# Nanobody variants against ureidoglycolate hydrolase

The target is ureidoglycolate hydrolase from the Rhizobium/Agrobacterium group.

Target sequence: MISIVPQPLTQETFAPYGLVSGLTEVGSLLIEDAFGATEDAQKPVLQVVKIASPQQIVVIKQLEAHPFSAQTFLPLDMAPSLIVVCDWNGTEGPDVATLKAFVARPDQIITYHRGVLHHKITPLAALATFAMAMRQTGRGGDTVIYELGEPVGVDPSV

Starting nanobody, numbered sequentially rather than by an antibody scheme: QLQLVESGGGLVQAGGSLRLSCTASGRGHIMGWFRQGPGKEREFVARINLGTDRTYYADSVKGRFTISRDNAKNTLYLQMNSLKSEDTAVYYCAASDGSVGARLEFYESWGKGTRVTVSS

Predicted structure:
């Protein structure tokens, strides 16, 4: 099993895949690209999820993409998370050699560009709550799933 | 959406070379080339990720075609070498402001196409 080591999440390193936002001072934050979408993705969605994370080493078995909308995750209870992305290959699937992993700080908000292949939101705490915002087409197919041929391990303890 | 204008199509003998150009009104995240041969569906040829400079090719053209770009001119190129009769098609420039693969329905910007005919 291939194993990759995560790096700290920064805008500089994440820029090909999306935006990293955060508010560390008194004020407000505007994320202008949070709802970037195609014309047929008209339905805004705000979802709140609570996730348990029972494992120390994360095993990546599948990736997902949202071809019609950007997707934003906001930590609601200050939990760190694992972010895993990759490029599309020459056919219609993940280019596994380009997998990258990041550790997001509890105060970081992530916006994936439309269509970025990524692993589902993965807290690095036993229990965490996230808000998710995106747009959807209303006809299905807004999430496309890709199984990896071989699992990839990510050890966030670095 | 970007405005995309292709040029450089024409008639060429098998084994020959041709370079296509696509002038864009701006930058996307992904730019690429698709083609539609006689009686066939439009198919992926090549793309470039403008953020990472990674390139990807359909198996049928790998080693023969090269995609490249000139950021200063907002121009995408397709260098086509060792042309075969099955390369005869209308070639379309395409772009997306998202991260997309080879599926044409995920590209939102398209040119009108330029015809390439490869004679035997």
């Amino acid at each position: 099993m291939i194993s990759i080591v995560p790096q700290p999440l920064t805008q500089e390193t994440f820029a090909p895949y999306g935006l990293v936002s955060g508010l560390t001072e008194v004020g407000s934050l505007l994320i202008e690209d949070a709802f970037g979408a195609t014309e047929d993705a008209q339905k805004p969605v705000l979802q709140v999820v609570k996730i348990a994370s029972p494992q120390q080493i994360v095993v990546i078995k599948q990736l997902e993409a949202h071809p019609f909308s950007a997707q934003t995750f906001l930590p609601l209870d200050m939990a760190p998370s694992l972010i895993v992305v990759c490029d599309w290959n020459g056919t219609e699937g993940p280019d596994v050699a380009t997998l990258k992993a990041f550790v997001a700080r509890p105060d970081q908000i992530i916006t994936y560009h439309r269509g970025v292949l990524h692993h589902k939101i993965t807290p690095l705490a036993a229990l965490a709550t996230f808000a998710m915002a995106m747009r959807q087409t209303g006809r299905g197919g807004d999430t496309v799933i890709y199984e990896l041929g071989e699992p990839v391990g990510v050890d966030p303890s670095v | 959406q970007l405005q995309l204008v292709e040029s450089g199509g024409g008639l060429v003998q098998a084994g020959g070379s041709l370079r296509l150009s696509c002038t864009a009104s701006g930058r996307g995240h992904i730019m690429g080339w698709f083609r539609q041969g006689p009686g066939k569906e439009r198919e992926f040829v090549a793309r470039i990720n403008l953020g990472t400079d990674r390139t990807y090719y359909a198996d049928s053209v790998k080693g023969r075609f090269t995609i490249s770009r000139d950021n200063a001119k907002n121009t995408l190129y397709l260098q086509m070498n060792s042309l075969k009769s099955e390369d005869t098609a209308v070639y379309y420039c395409a772009a997306s402001d998202g991260s997309v693969g080879a599926r044409l329905e995920f590209y939102e910007s398209w040119g009108k196409g330029t015809r390439v005919t490869v004679s035997s």

All structures and all effects of sequence changes described here are computed predictions, not measurements.

## CDR3 and the target's Trp88 and Arg114

The first mutant, V100F/E108D, changes two residues in the binder's CDR3 loop. Val100 only grazes the target's Trp88 and Arg114, while Glu108 forms a salt bridge with that arginine. With the starting design as the baseline, the predicted binding outcome is a large loss. The mutant has no reliable placement on the target, so there are no new contacts to inspect. Phenylalanine may be too bulky for the space around position 100, or the shorter aspartate may struggle to reach the arginine. This mutant alone cannot separate the two.

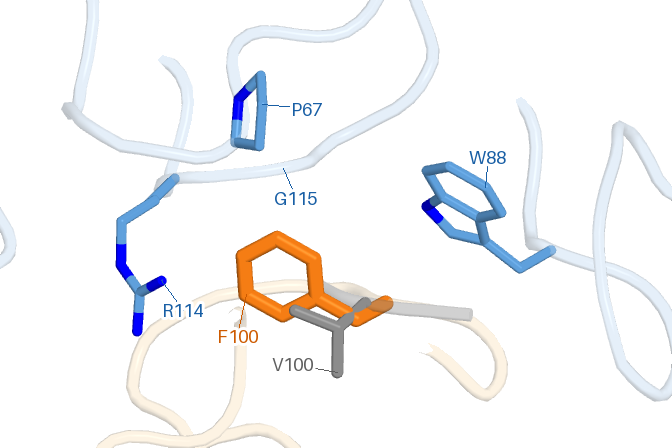
V100F, with the old side chain in gray, the new one in orange, and the target's Pro67, Trp88, Arg114 and Gly115 in blue. Throughout, dashed lines are the polar contacts of just the one model drawn; the text goes by what most predictions agree on, which may be fewer bonds.

E105Q removes the negative charge of the binder's Glu105, a CDR3 residue with no lasting contact with the target. If you make this edit, predicted binding stays about where it is. Gln105 finds no regular partner either, which suggests that the charge here matters little to recognition. The edit is not kept.

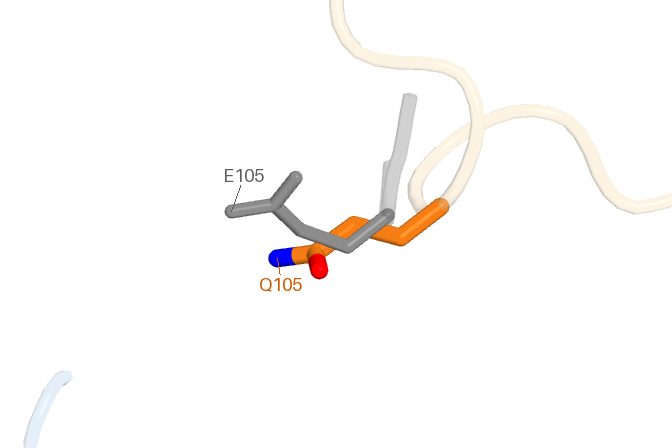
E105Q, with no target residue near enough to be drawn.

S99D/G101V alters the middle of CDR3. The binder's Ser99 uses its backbone to hydrogen bond with the target's Trp88 and with the backbone of Arg114, and it rests against Val116. The binder's Gly101 brushes Trp88. The modelling suggests that this pair severely hinders recognition of the target, and no dependable bound structure emerges. Backbone hydrogen bonds require a close approach, which an added charge at 99 or a branched side chain at 101 could plausibly obstruct.

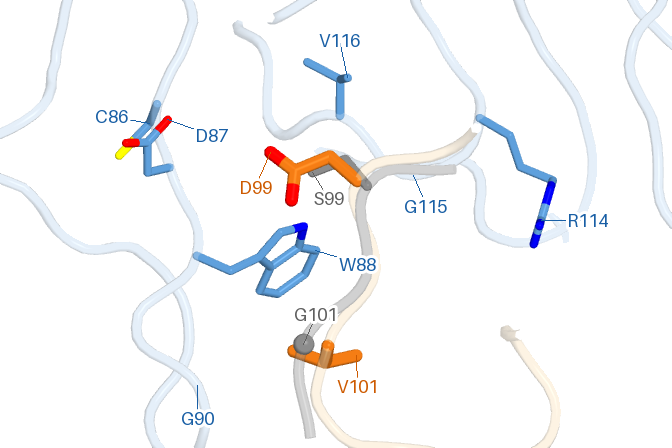
S99D/G101V among target residues including Asp87, Trp88, Arg114 and Val116.

E108D on its own shortens the binder side chain that pairs with the target's Arg114. In the prediction, it seems binding-neutral. Asp108 still makes the salt bridge, and the binder's Ala102 gains a backbone-to-backbone hydrogen bond with the target's Thr91. Either acid evidently reaches the arginine, which makes V100F the likelier cause of the first mutant's loss. The starting design remains the baseline.

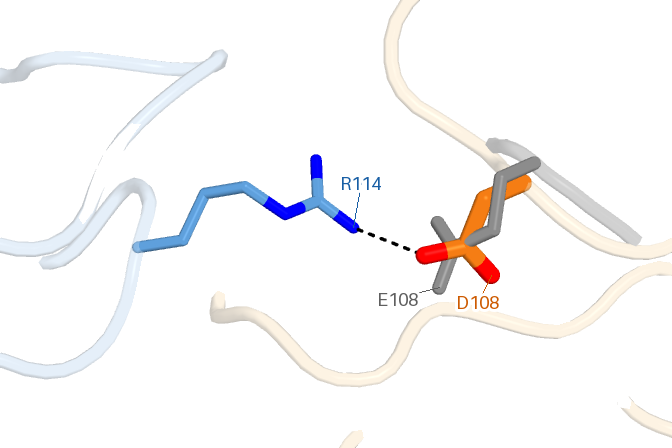
E108D beside the target's Arg114.

## CDR2 and CDR3 at the target's loops

T55I/F106Y combines an edit at the end of CDR2 with one in CDR3. The binder's Thr55 has no persistent target contact. Its Phe106 lies against the target's Pro67 and Phe68 and makes a backbone hydrogen bond to Arg114. If these edits are introduced, binding is expected to improve, and the mutant becomes the baseline.

Tyr106 keeps the contacts of the phenylalanine and adds a hydrogen bond to the target's Glu92, while Ile55 stays out of regular contact. Elsewhere, the binder's Arg54 now packs against the target's Asp87, and Ser99 gains a backbone-to-backbone hydrogen bond with the target's Val116. Adding a hydroxyl while preserving the aromatic ring is an attractive explanation, but isoleucine could also help by steadying the strand beside Arg54. Neither edit can take the credit alone.

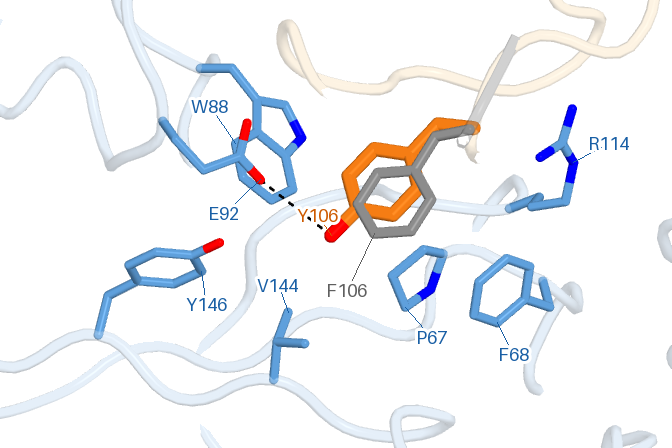
F106Y with surrounding target residues, including Pro67, Phe68, Glu92 and Arg114.

T52Y puts a large aromatic ring into CDR2, where the binder's Thr52 sits against the target's Pro16. Compared with the new baseline, the computed outcome is a large loss of binding. The complex no longer settles into a credible arrangement. Tyrosine often stacks well on proline, but threonine already touches the target here, so there is probably too little room for the ring.

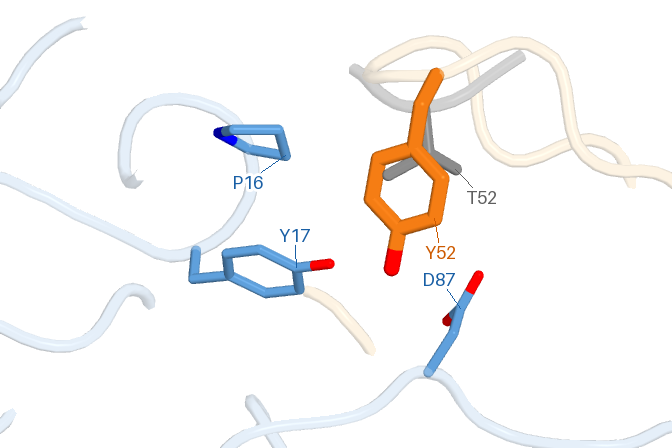
T52Y near the target's Pro16, Tyr17 and Asp87.

E108D comes up again, now on the baseline carrying T55I/F106Y, where the binder's Glu108 still pairs with the target's Arg114. If you shorten the acid in this setting, modelled binding stays put. The salt bridge survives, and the binder's Thr52 picks up a hydrogen bond to the target's Asp87. As before, an extra hydrogen bond elsewhere does not amount to a better design, and Glu108 stays.

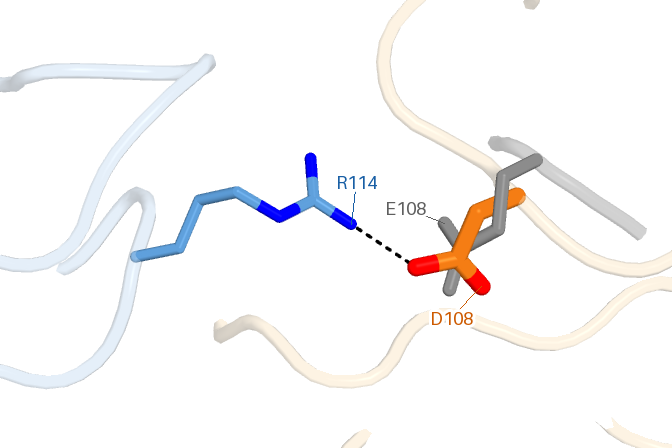
E108D in the T55I/F106Y background, with the target's Arg114.

S99N/Y106I edits two well-connected CDR3 residues. The binder's Ser99 makes backbone hydrogen bonds with the target's Trp88, Arg114 and Val116, and also packs against that valine. Tyr106 covers the target's Pro67 and Phe68 and hydrogen bonds to Glu92 and, through its backbone, to Arg114. The prediction suggests that these edits greatly hinder recognition, leaving no trustworthy pose. Asparagine may crowd the close backbone pairing, and isoleucine offers neither a flat ring nor a hydroxyl. Both mutants that enlarge Ser99 fare badly, but each carries a second edit, so a need for serine remains an inference.

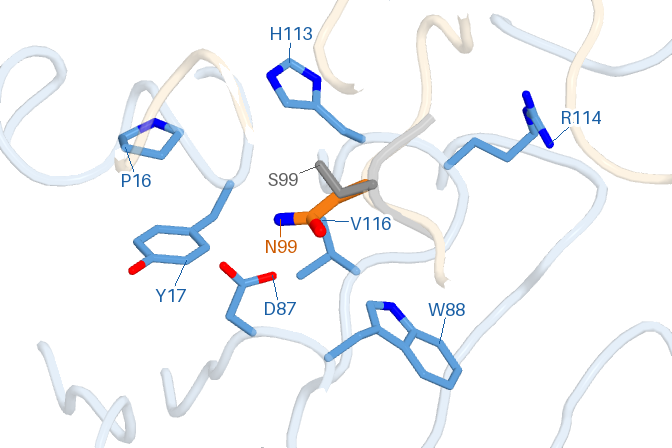
S99N with nearby target residues, including Trp88, His113, Arg114 and Val116.

## The target's Asp87 to Thr98 stretch

R54I replaces a charged CDR2 residue with a hydrophobic one. The binder's Arg54 forms a salt bridge with the target's Asp87 and lies against both Asp87 and Thr98. The edit seems to hurt predicted binding badly, and the mutant cannot be placed with any certainty. Isoleucine is shorter and cannot pair with a carboxylate, so it probably leaves the aspartate without a suitable partner.

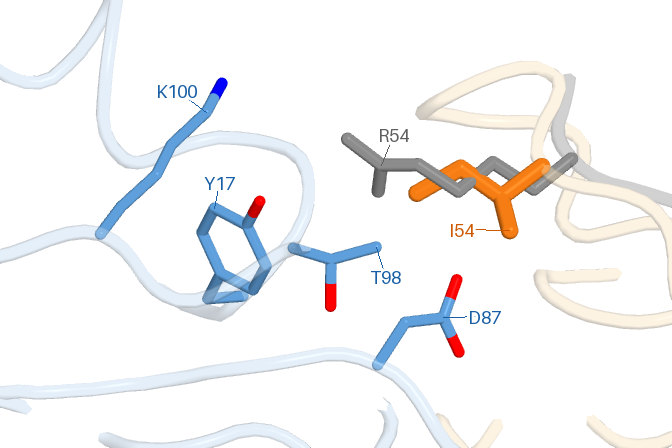
R54I facing the target's Tyr17, Asp87, Thr98 and Lys100.

R54K exchanges the same arginine, with its contacts to the target's Asp87 and Thr98, for another positive residue. If lysine is introduced, binding is predicted to weaken, though less than with isoleucine. Lys54 forms a salt bridge with the target's Asp95 instead, and the original contacts disappear. Positive charge seems to supply only part of what this position needs. Arginine's longer reach and flat guanidinium group likely let it pair and pack at once.

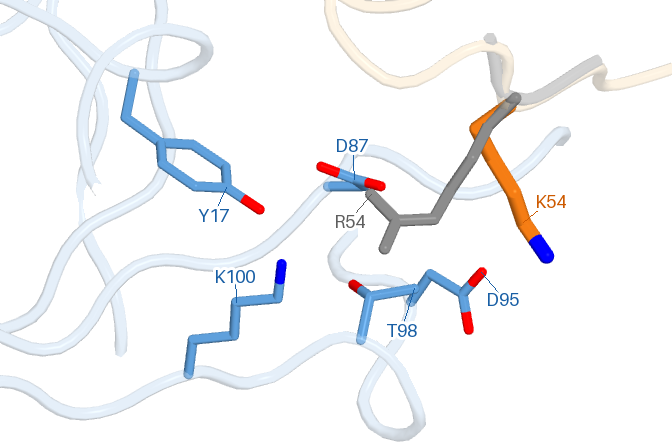
R54K with target residues including Asp87, Asp95 and Thr98.

Y56M removes an aromatic residue just past CDR2. The binder's Tyr56 lies along the target's Trp88, Asn89, Gly90 and Asp95, and hydrogen bonds to Asp95 and the Trp88 backbone. Against the baseline, the modelled binding outcome is a heavy loss. No convincing complex is obtained. Methionine is flexible and has no hydroxyl, so it probably replaces neither the broad packing surface nor the polar contacts that tyrosine offers this loop.

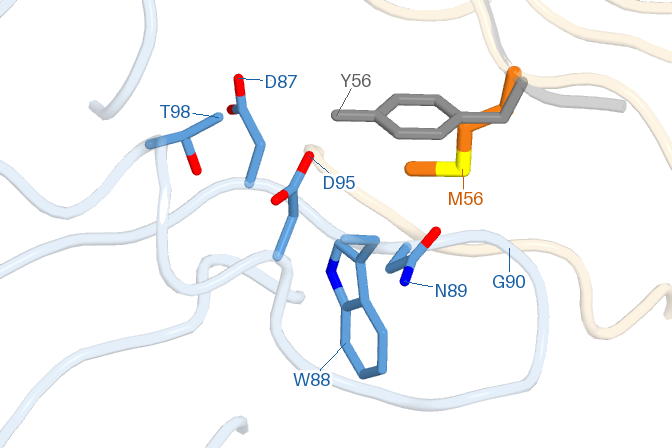
Y56M alongside target residues including Trp88, Asn89, Gly90 and Asp95.

## Binder loops in and around the interface

I30T/L104A trims hydrophobic side chains in CDR1 and CDR3. Neither Ile30 nor Leu104 of the binder touches the target consistently. If you make both edits, predicted binding goes up, and they join T55I/F106Y in the baseline. Thr30 and Ala104 make no lasting target contacts either, and the binder's Ser99 loses its backbone hydrogen bond with the target's Val116. The contacts do not explain the gain. An effect on loop shape is possible, from either edit or both.

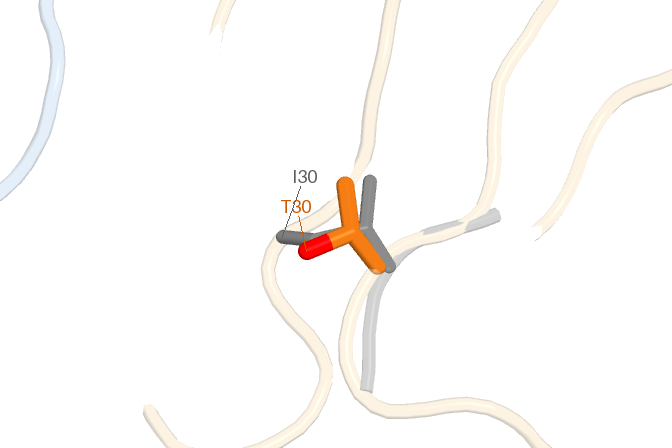
I30T, with no target residue close enough to appear.

G98P/G101A replaces both glycines of the binder's CDR3. Gly98 lightly touches the target's Arg114, and Gly101 skims its Trp88 and Glu92. The modelling suggests that the pair strongly hinders recognition, with no well-defined bound structure. Glycine permits backbone angles that other residues disfavor, and proline is especially restrictive, so the loop may lose the shape that presents Ser99. Both mutants that replace Gly101 do poorly, although neither isolates it.

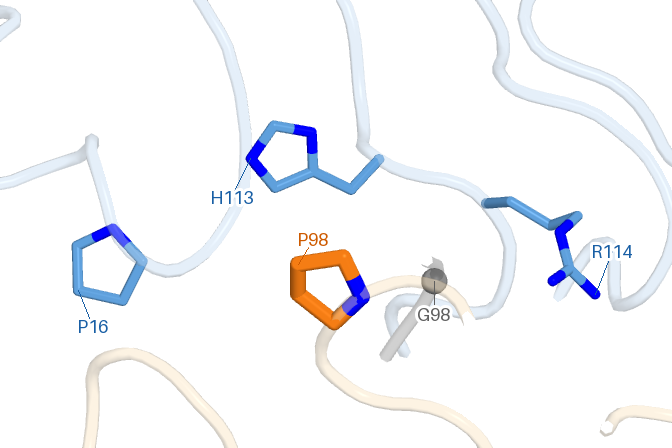
G98P, with the variant laid onto the earlier design's pose beside the target's Pro16, His113 and Arg114.

R54Y places an aromatic ring where the binder's arginine pairs with the target's Asp87 and leans on Thr98. This seems to hurt computed binding severely, and the mutant's position on the target is uncertain. Tyrosine is large and can donate a hydrogen bond, but it carries no charge. Taken together, the variants at 54 suggest that positive charge matters most and arginine's shape adds to it: lysine is a plain loss, and both neutral residues are large losses.

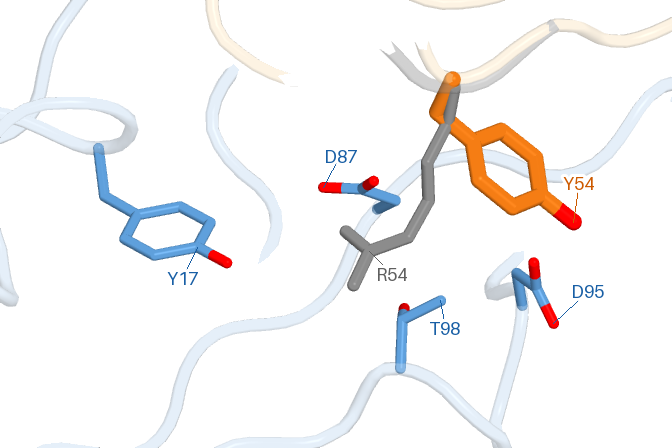
R54Y, with the variant laid onto the earlier design's pose near the target's Tyr17, Asp87, Asp95 and Thr98.

L50G removes the side chain of the binder's Leu50, a CDR2 residue without a stable target contact. If this edit is introduced, binding is expected to improve greatly, and the mutant becomes the baseline.

Gly50 itself only just reaches the target's Pro16, but contacts shift elsewhere. The binder's Asn49 gains a hydrogen bond to the backbone of the target's Trp88, Thr52 packs against the target's Asp87, and Asp97 makes a backbone hydrogen bond to the target's His113. In exchange, the binder's Tyr56 loses its bond to the Trp88 backbone, and Tyr106 loses its backbone bond to the target's Arg114. The benefit is probably indirect, with glycine's flexibility or small size letting CDR2 settle more favorably.

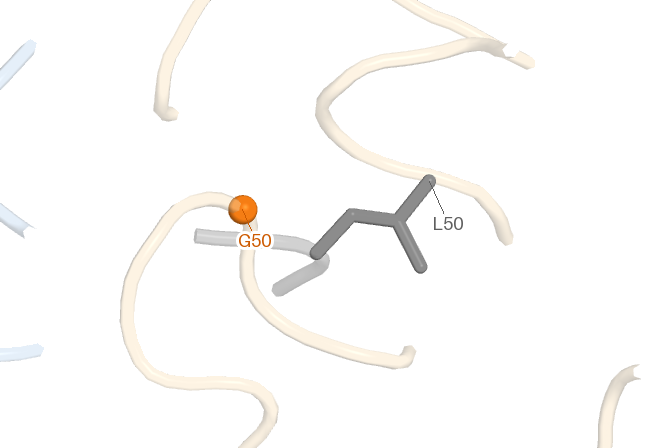
L50G, with the old binder laid onto the new pose and no target residue near enough to be drawn.

## The interface as a whole

The best design of the series carries I30T/L50G/T55I/L104A/F106Y. It is predicted to bind far better than the starting nanobody, and its interface is modelled with confidence.

Final sequence: QLQLVESGGGLVQAGGSLRLSCTASGRGHTMGWFRQGPGKEREFVARINGGTDRIYYADSVKGRFTISRDNAKNTLYLQMNSLKSEDTAVYYCAASDGSVGARAEYYESWGKGTRVTVSS

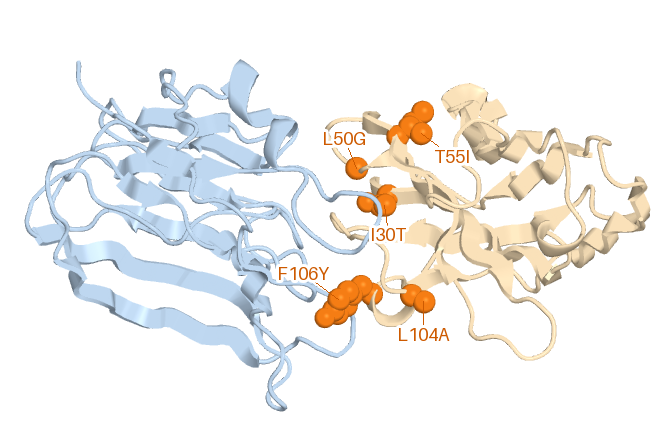
The whole final complex, with the target in pale blue, the binder in pale orange, and side chains that differ from the start as orange spheres.

The predictions favor a binder that holds the target's Asp87 to Asp95 loop together with its His113 to Val116 segment. Around CDR2, the clearest preferences are arginine at 54 to pair with the target's Asp87, tyrosine at 56 to cover Trp88 and Asn89 and hydrogen bond to Asp95, and a small residue such as threonine at 52. The binder's Arg47 and Asn49 also hydrogen bond to the backbone of this loop, though neither is varied here.

In CDR3, the favored design has serine at 99 to pair closely with the target's backbone, a modest side chain at 100, and glycines at 98 and 101. An aromatic ring at 106 covers the target's Pro67 and Phe68, and this packing persists in the final complex, whereas the hydrogen bond to Glu92 does not. These preferences rest on paired edits and are less certain. At 108, either acid serves as a partner for the target's Arg114.

The predictions argue against bulky rings at binder positions 52 and 100, replacing Arg54 or Tyr56, and crowding or stiffening the middle of CDR3. They favor smaller side chains at some loop positions with little target contact: glycine at 50 most clearly, and threonine at 30 with alanine at 104 as a pair.